Client: My target is listed as "Cytoplasmic protein", possibly one domain of it: MEINPDREKLIELAHYRMPFGKYKGRYLVDLPEPYLVWFQQKGFPDGKLGDLLRSMLEIKTNSLESIIRKIQKHFPKETR

The starting nanobody, numbered sequentially along the chain, is: QVQLVESGGGSVQAGGSLRLSCAASGSINPNYILGWFRQAPGKEREGVAALILGLDLEYYANSVKGRFTVSLDNAKNTVYLQMNSLKPEDTALYYCAAFYFRSSSSSSSGLKVYWGQGTQVTVSA

The two are predicted to dock like this:
């Protein structure tokens, strides 16, 4: 049984919350597409957040949001 | 790289059935999400059904649950969409798509998406 290394990235993308700005606290899938386009024009942040925002823009421009929402529901993030 | 070719579209009366096929040229691996999308005139493209291979999940839009079934034949490298109890509202251009996230943190997104050219489904009242 081989573990898919991108499995955790899909789940992480589905649950990651914006850490600052106008939409702080929103899931990335809930960010407006124009906001993501603004990052593309100005430059995405360095590191993990930037990579996730790039991926989310690709998701929105390819109409893949519903798949991300399915992953959210199936793998709800635990909170303490 | 993957190329996708859809087939099986056509015209059918409401209540009928069609089976769409999507033949993939190239390797499909467990990281892929394989799915069907559709676009009706004047509407945005929407997800219909998908296999999320890495998570062992299936996705169906609410409007097609219980009527459509997505499946994969690994031996033939072919994704199917079985469409039953078709309604006029299902009329659209249907696209097959394959996509996955690379593990690399290089470049723009790590997301790779491959689209087919589409096959028309027309359901008459």

Consultant: All structures and binding changes here are computer predictions, not lab measurements.

Client: Judge the Pro30Phe, Leu55Ile and Phe99Leu variant: does predicted binding drop?

Consultant: No, it holds steady, so the start remains the running best. In CDR2, Ile55 keeps leucine's contacts with target Arg7, Ile11, Ile71 and Phe75, as suits a similar hydrocarbon side chain. In CDR3, the smaller Leu99 keeps target Leu64 but loses Ile67. Position 30, in CDR1, makes no lasting contact either way.

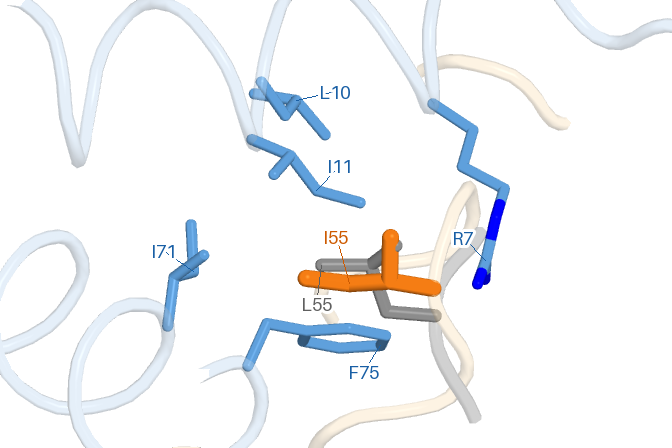
Leu55Ile beside target Arg7, Ile11, Ile71 and Phe75, with the old side chain gray, the new orange and target residues blue. The close-ups each come from a single predicted structure, whose polar contacts are dashed; only those that persist from model to model count as bonds in the text.

Client: Would Phe99Tyr with Ser103Gly be a gain or a loss?

Consultant: A predicted loss. Tyr99 keeps target Leu64 but trades Ile67 for Asn62, while CDR3 position 103 only grazes the target before and after. The hydroxyl may suit this greasy patch poorly, or glycine may loosen the loop; the pair cannot separate them.

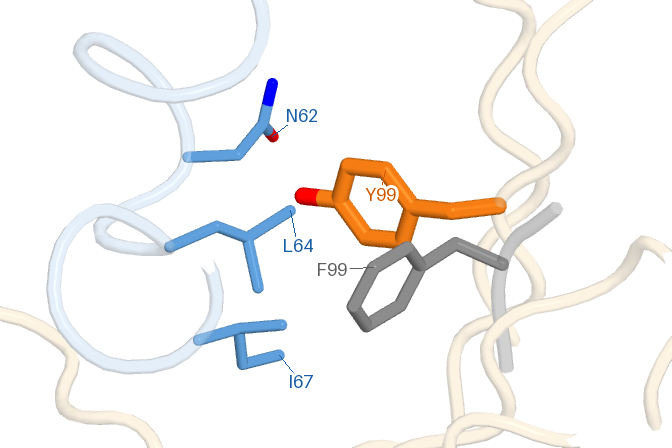
Phe99Tyr near target Asn62, Leu64 and Ile67.

Client: What does Gly54Asp do to affinity?

Consultant: It leaves predicted affinity about the same. This CDR2 glycine only brushes target Arg7, whereas aspartate rests against it and hydrogen-bonds to its backbone. Binder Arg102 loses its backbone hydrogen bond to target Lys9, possibly offsetting that.

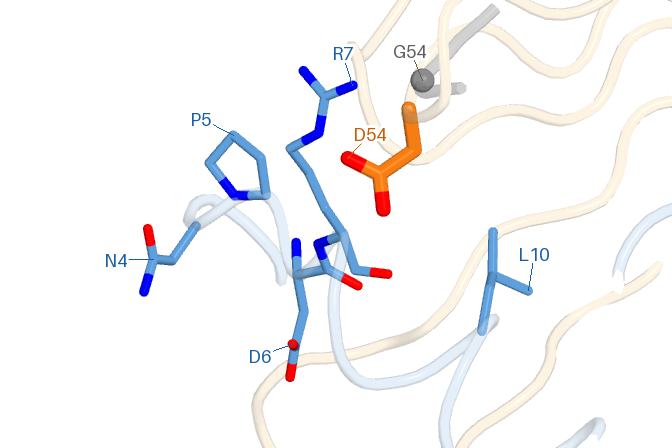
Gly54Asp near target Asn4, Arg7 and Leu10.

Client: Is Ile52Ala with Ser104Leu harmful or helpful to the complex?

Consultant: Harmful, by prediction. Ile52 in CDR2 covers target Ile67 and Ile71; alanine hardly reaches Ile67. Leu104 in CDR3 gains contact with target Lys9 and Leu52, but binder Tyr59 loses target Lys70 and binder Phe99 loses Ile67. Thinner hydrophobic cover on that helix is a plausible cause.

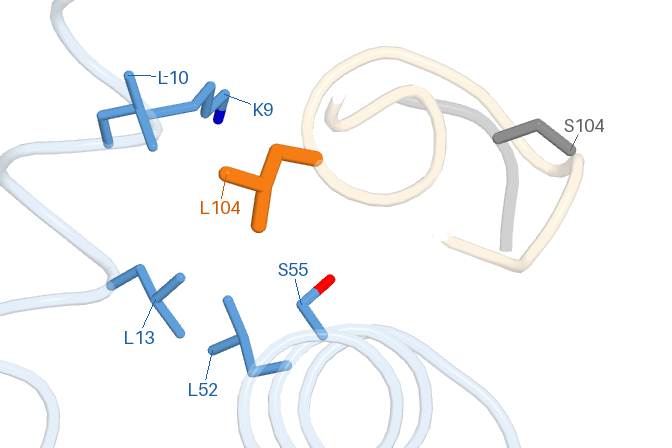
Ser104Leu near target Lys9 and Leu52, with the old binder laid onto the new pose.

Client: Does binding survive Asn31Gln and Gly54Tyr intact?

Consultant: Yes, predicted binding is intact, though no better. Tyr54 lies against target Arg7 and Leu10, and its backbone hydrogen-bonds to Arg7. In CDR1, the longer Gln31 gives up a hydrogen bond to target Asn4 and contact with Asp6, touching Pro5 instead. Gains and losses may cancel.

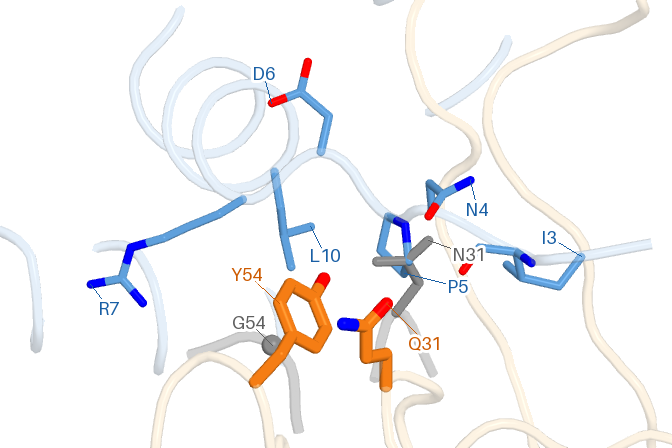
Asn31Gln and Gly54Tyr near target Asn4, Pro5, Asp6, Arg7 and Leu10.

Client: Judge Gly54Arg, Leu57Val and Ser107Phe together: does binding drop?

Consultant: No, it holds steady in the prediction. Arg54 hydrogen-bonds to target Asn4 and touches Arg7. Val57 in CDR2 keeps target His74 and adds Lys70 and Phe75. In CDR3, Phe107 replaces a barely engaged serine and meets target Lys9, Leu13, Asp51 and Leu52. The contacts don't explain why this brings no benefit.

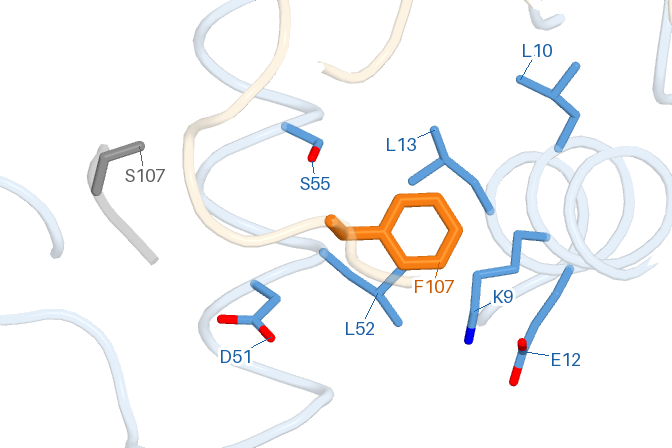
Ser107Phe near target Lys9, Leu13, Asp51 and Leu52, with the old binder laid onto the new pose.

Client: Would Pro30Gln, Leu57Tyr and Phe101Lys be a gain or a loss?

Consultant: A predicted loss, with the pose too uncertain to read new contacts. Phe101 in CDR3 ordinarily sits against target Leu10, Leu13, Ser55 and Ile59, a largely hydrophobic surface where a charge would be costly. That makes lysine my suspect, though the other changes may contribute.

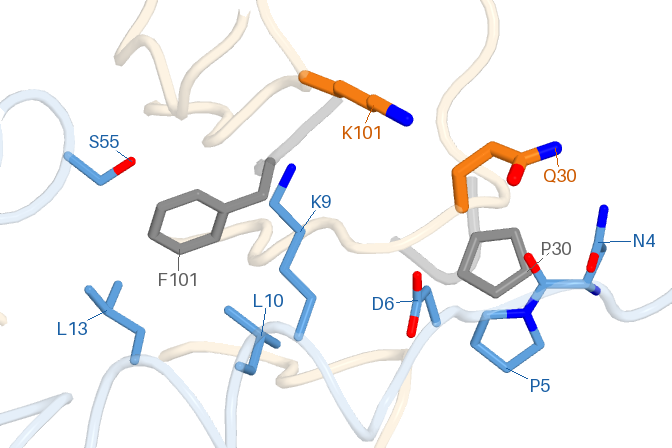
Phe101Lys and Pro30Gln, with target Asn4, Leu10, Leu13 and Ser55.

Client: What do Gly54Glu and Arg102Tyr do to affinity?

Consultant: They leave predicted affinity much as it is. Glu54 leans on target Arg7, an opposite charge. CDR3 position 102 exchanges its backbone hydrogen bond to target Lys9 for contact with Ile3, so that bond appears replaceable.

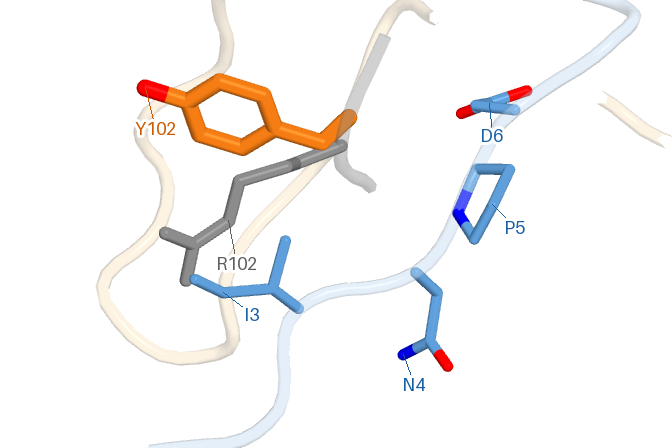
Arg102Tyr near target Ile3 and Asn4.

Client: Is Leu55Met with Ser103Asn harmful or helpful?

Consultant: Neither; the prediction is roughly neutral. Met55 keeps leucine's partners and adds target Leu10, while Asn103, like serine, only skims target Asp6 and Lys9. Position 55 seems to accept several similarly sized hydrophobic residues.

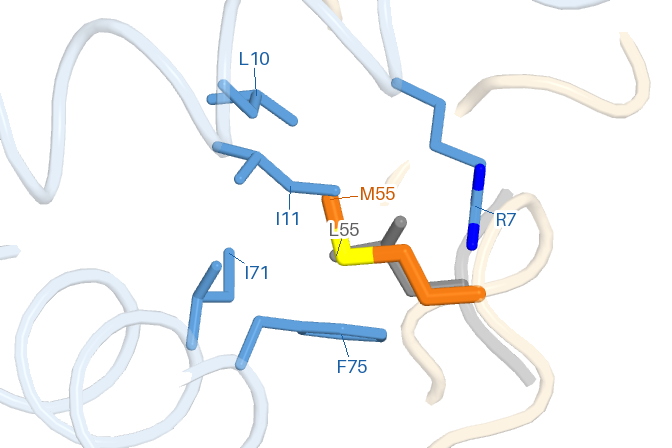
Leu55Met among target Arg7, Leu10, Ile11, Ile71 and Phe75.

Client: Does binding survive Ser107Ala intact?

Consultant: Yes, it is predicted to stay level. Serine just brushes target Arg54 and alanine just brushes target Asp51, so the hydroxyl apparently does little.

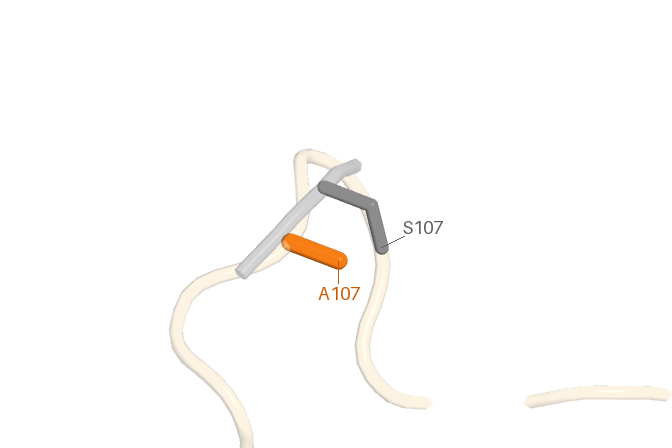
Ser107Ala, with no target residue close enough to draw.

Client: Judge Ser108Arg: does binding drop?

Consultant: No, computed binding holds steady. Neither residue at this CDR3 position keeps in touch with the target, so the charge finds no partner. The start is still the running best.

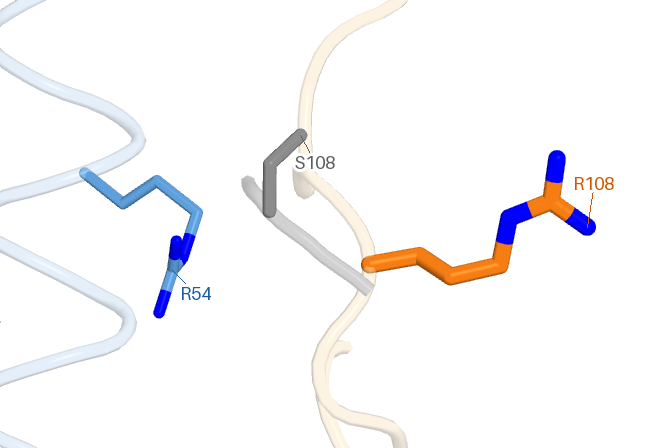
Ser108Arg with target Arg54.

Client: Would Pro30Ser with Ser108Ala be a gain or a loss?

Consultant: A predicted gain, and this becomes the running best. Both positions previously lacked stable contact. Ser30 now hydrogen-bonds to target Asn4 through side chain and backbone; proline has neither a hydroxyl nor a backbone NH to offer. Ala108 meets target Lys9, and binder Gly110 gains a backbone hydrogen bond to target Ser55. Either change could be responsible.

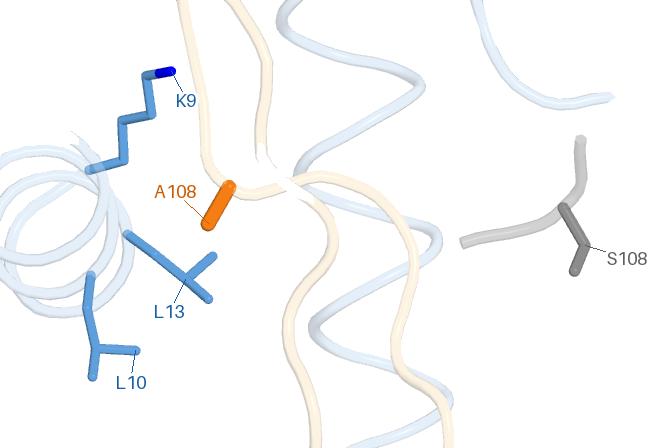
Ser108Ala near target Lys9, Leu10 and Leu13, with the old binder laid onto the new pose.

Client: What do Ser30Thr, Ile52Gln and Gly54Asp do to affinity?

Consultant: They reduce predicted affinity sharply, leaving no trustworthy pose. Gly54Asp alone is neutral in the starting design, and threonine keeps a hydroxyl, so I suspect polar Gln52 facing target Ile67 and Ile71. That fits the Ile52Ala variant, though neither isolates the position.

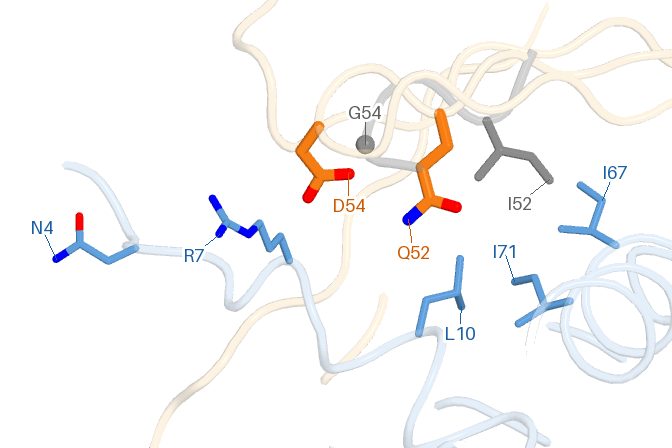
Ile52Gln and Gly54Asp, with target Arg7, Leu10, Ile67 and Ile71.

Client: Is Ser104Gly with Leu111Ala harmful or helpful?

Consultant: Harmful, the prediction says. Position 104 loses the backbone hydrogen bond to target Lys9 that it makes in the running best. In CDR3, Leu111 touches target Glu58 and Ile59; the shorter alanine touches Ser55 and Glu58 but misses Ile59. Binder Gly110 also loses its bond to Ser55. Less hydrophobic contact and a floppier loop could both matter.

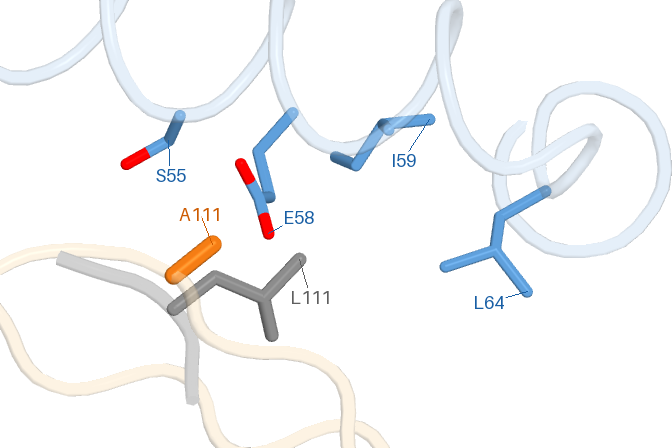
Leu111Ala near target Ser55, Glu58 and Ile59.

Client: Does binding survive Val113Ala intact?

Consultant: Yes, and it is predicted to improve, making this the running best. Valine, late in CDR3, presses against target Asn62; alanine scarcely touches it, and binder Phe99 now reaches it. Binder Asn31 loses its hydrogen bond to target Asn4. This lone change earns the credit, perhaps because less bulk beside polar Asn62 lets neighbors settle closer.

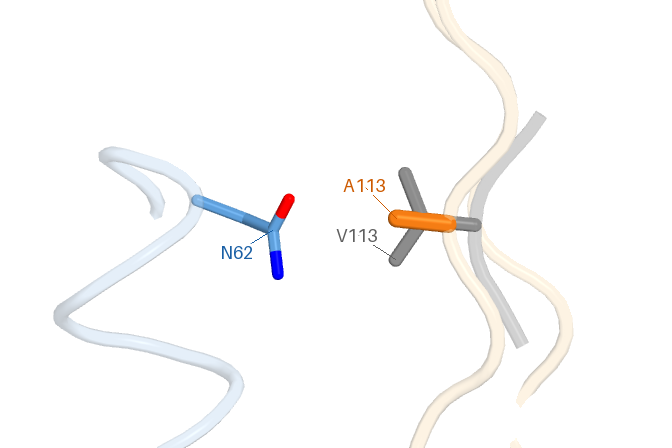
Val113Ala beside target Asn62.

Client: Judge Gly110Lys with Leu111Gln: does binding drop?

Consultant: Yes, predicted binding drops steeply. Lys110 loses glycine's backbone hydrogen bond to target Ser55 and finds no other partner. Gln111 bonds to Ser55 but abandons target Glu58 and Ile59. As with alanine there, losing the hydrophobic contact with Ile59 may be costly.

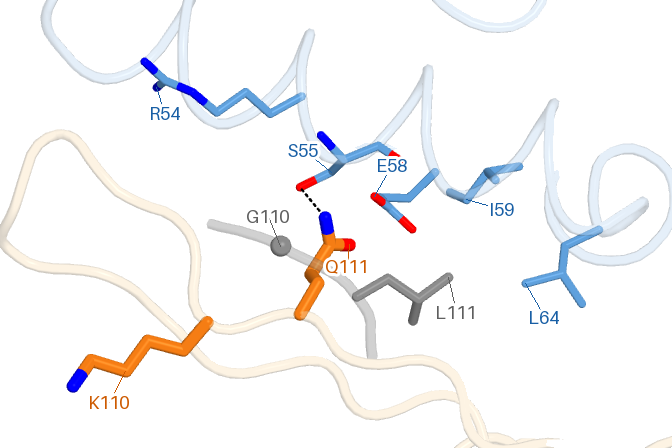
Leu111Gln and Gly110Lys near target Ser55, Glu58 and Ile59.

Client: Would Asn31Ser, Gly54Met and Ala108Ser be a gain or a loss?

Consultant: A predicted gain, and the new running best. Ser31 restores a hydrogen bond to target Asn4. Where glycine hardly touches, flexible Met54 lies along target Asn4, Asp6, Arg7 and Leu10, its backbone bonding to Arg7. Position 108 returns to serine, without lasting contact. Tyr54 makes similar contacts in a neutral variant, so filling that space may not be sufficient alone.

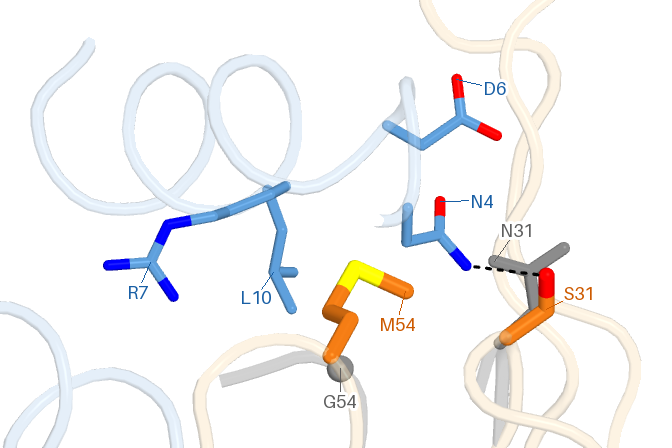
Gly54Met and Asn31Ser near target Asn4, Asp6, Arg7 and Leu10.

Client: What do Ser107Gly, Gly110Arg and Lys112Thr do to affinity?

Consultant: They leave predicted affinity about level, so none is kept. Gly107 merely grazes target Lys9, and CDR3 position 112 stays clear of the target. Arg110 loses the bond to target Ser55 without apparent cost, which points toward Leu111Gln, more than Gly110Lys, in the earlier steep drop.

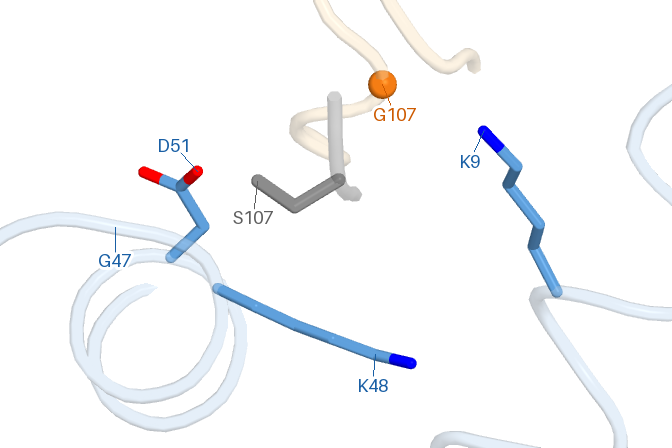
Ser107Gly near target Lys9 and Asp51.

Client: Which design is best overall?

Consultant: The one carrying Pro30Ser, Asn31Ser, Gly54Met and Val113Ala, predicted to bind far better than the start, with a confidently modelled interface: QVQLVESGGGSVQAGGSLRLSCAASGSINSSYILGWFRQAPGKEREGVAALILMLDLEYYANSVKGRFTVSLDNAKNTVYLQMNSLKPEDTALYYCAAFYFRSSSSSSSGLKAYWGQGTQVTVSA

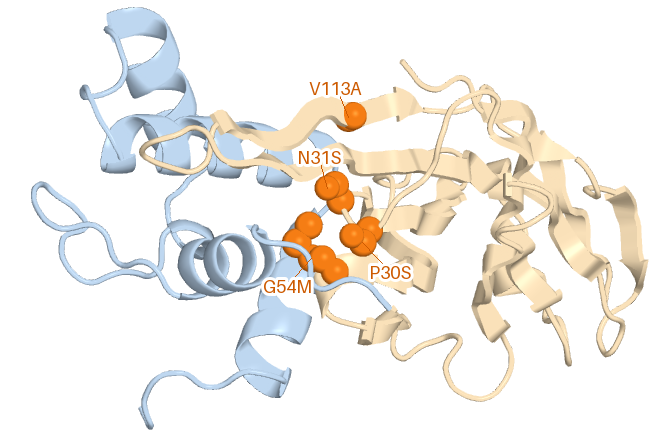
The final complex, target pale blue and binder pale orange, with side chains that differ from the start as orange spheres.

Client: So what does this target want from a binder?

Consultant: The predictions favor a hydrophobic center with hydrogen bonds around it. Binder Ile52 covers target Ile67 and Ile71, and Leu55, or a similar side chain, meets target Leu10, Ile11, Ile71 and Phe75. Binder Phe99 sits on target Leu64, Phe101 on Leu10, and Leu111 on Ile59.

At the edge, they favor serines at 30 and 31 bonding to target Asn4, together with Met54 along target Arg7 and Leu10, and a small residue at 113. Binder Ser103 bonds to target Asp6 and Lys9. Binder Tyr59, and framework Arg45 and Trp115, bond to target Ser66, Ser63 and Asn62 respectively, though no variant tests them.

They disfavor shrinking 52 or 111, or placing polar or charged groups at 52, 99, 101 or 111, although that evidence comes from combined changes. Extra bulk or charge at 107 and 108 brings no predicted benefit.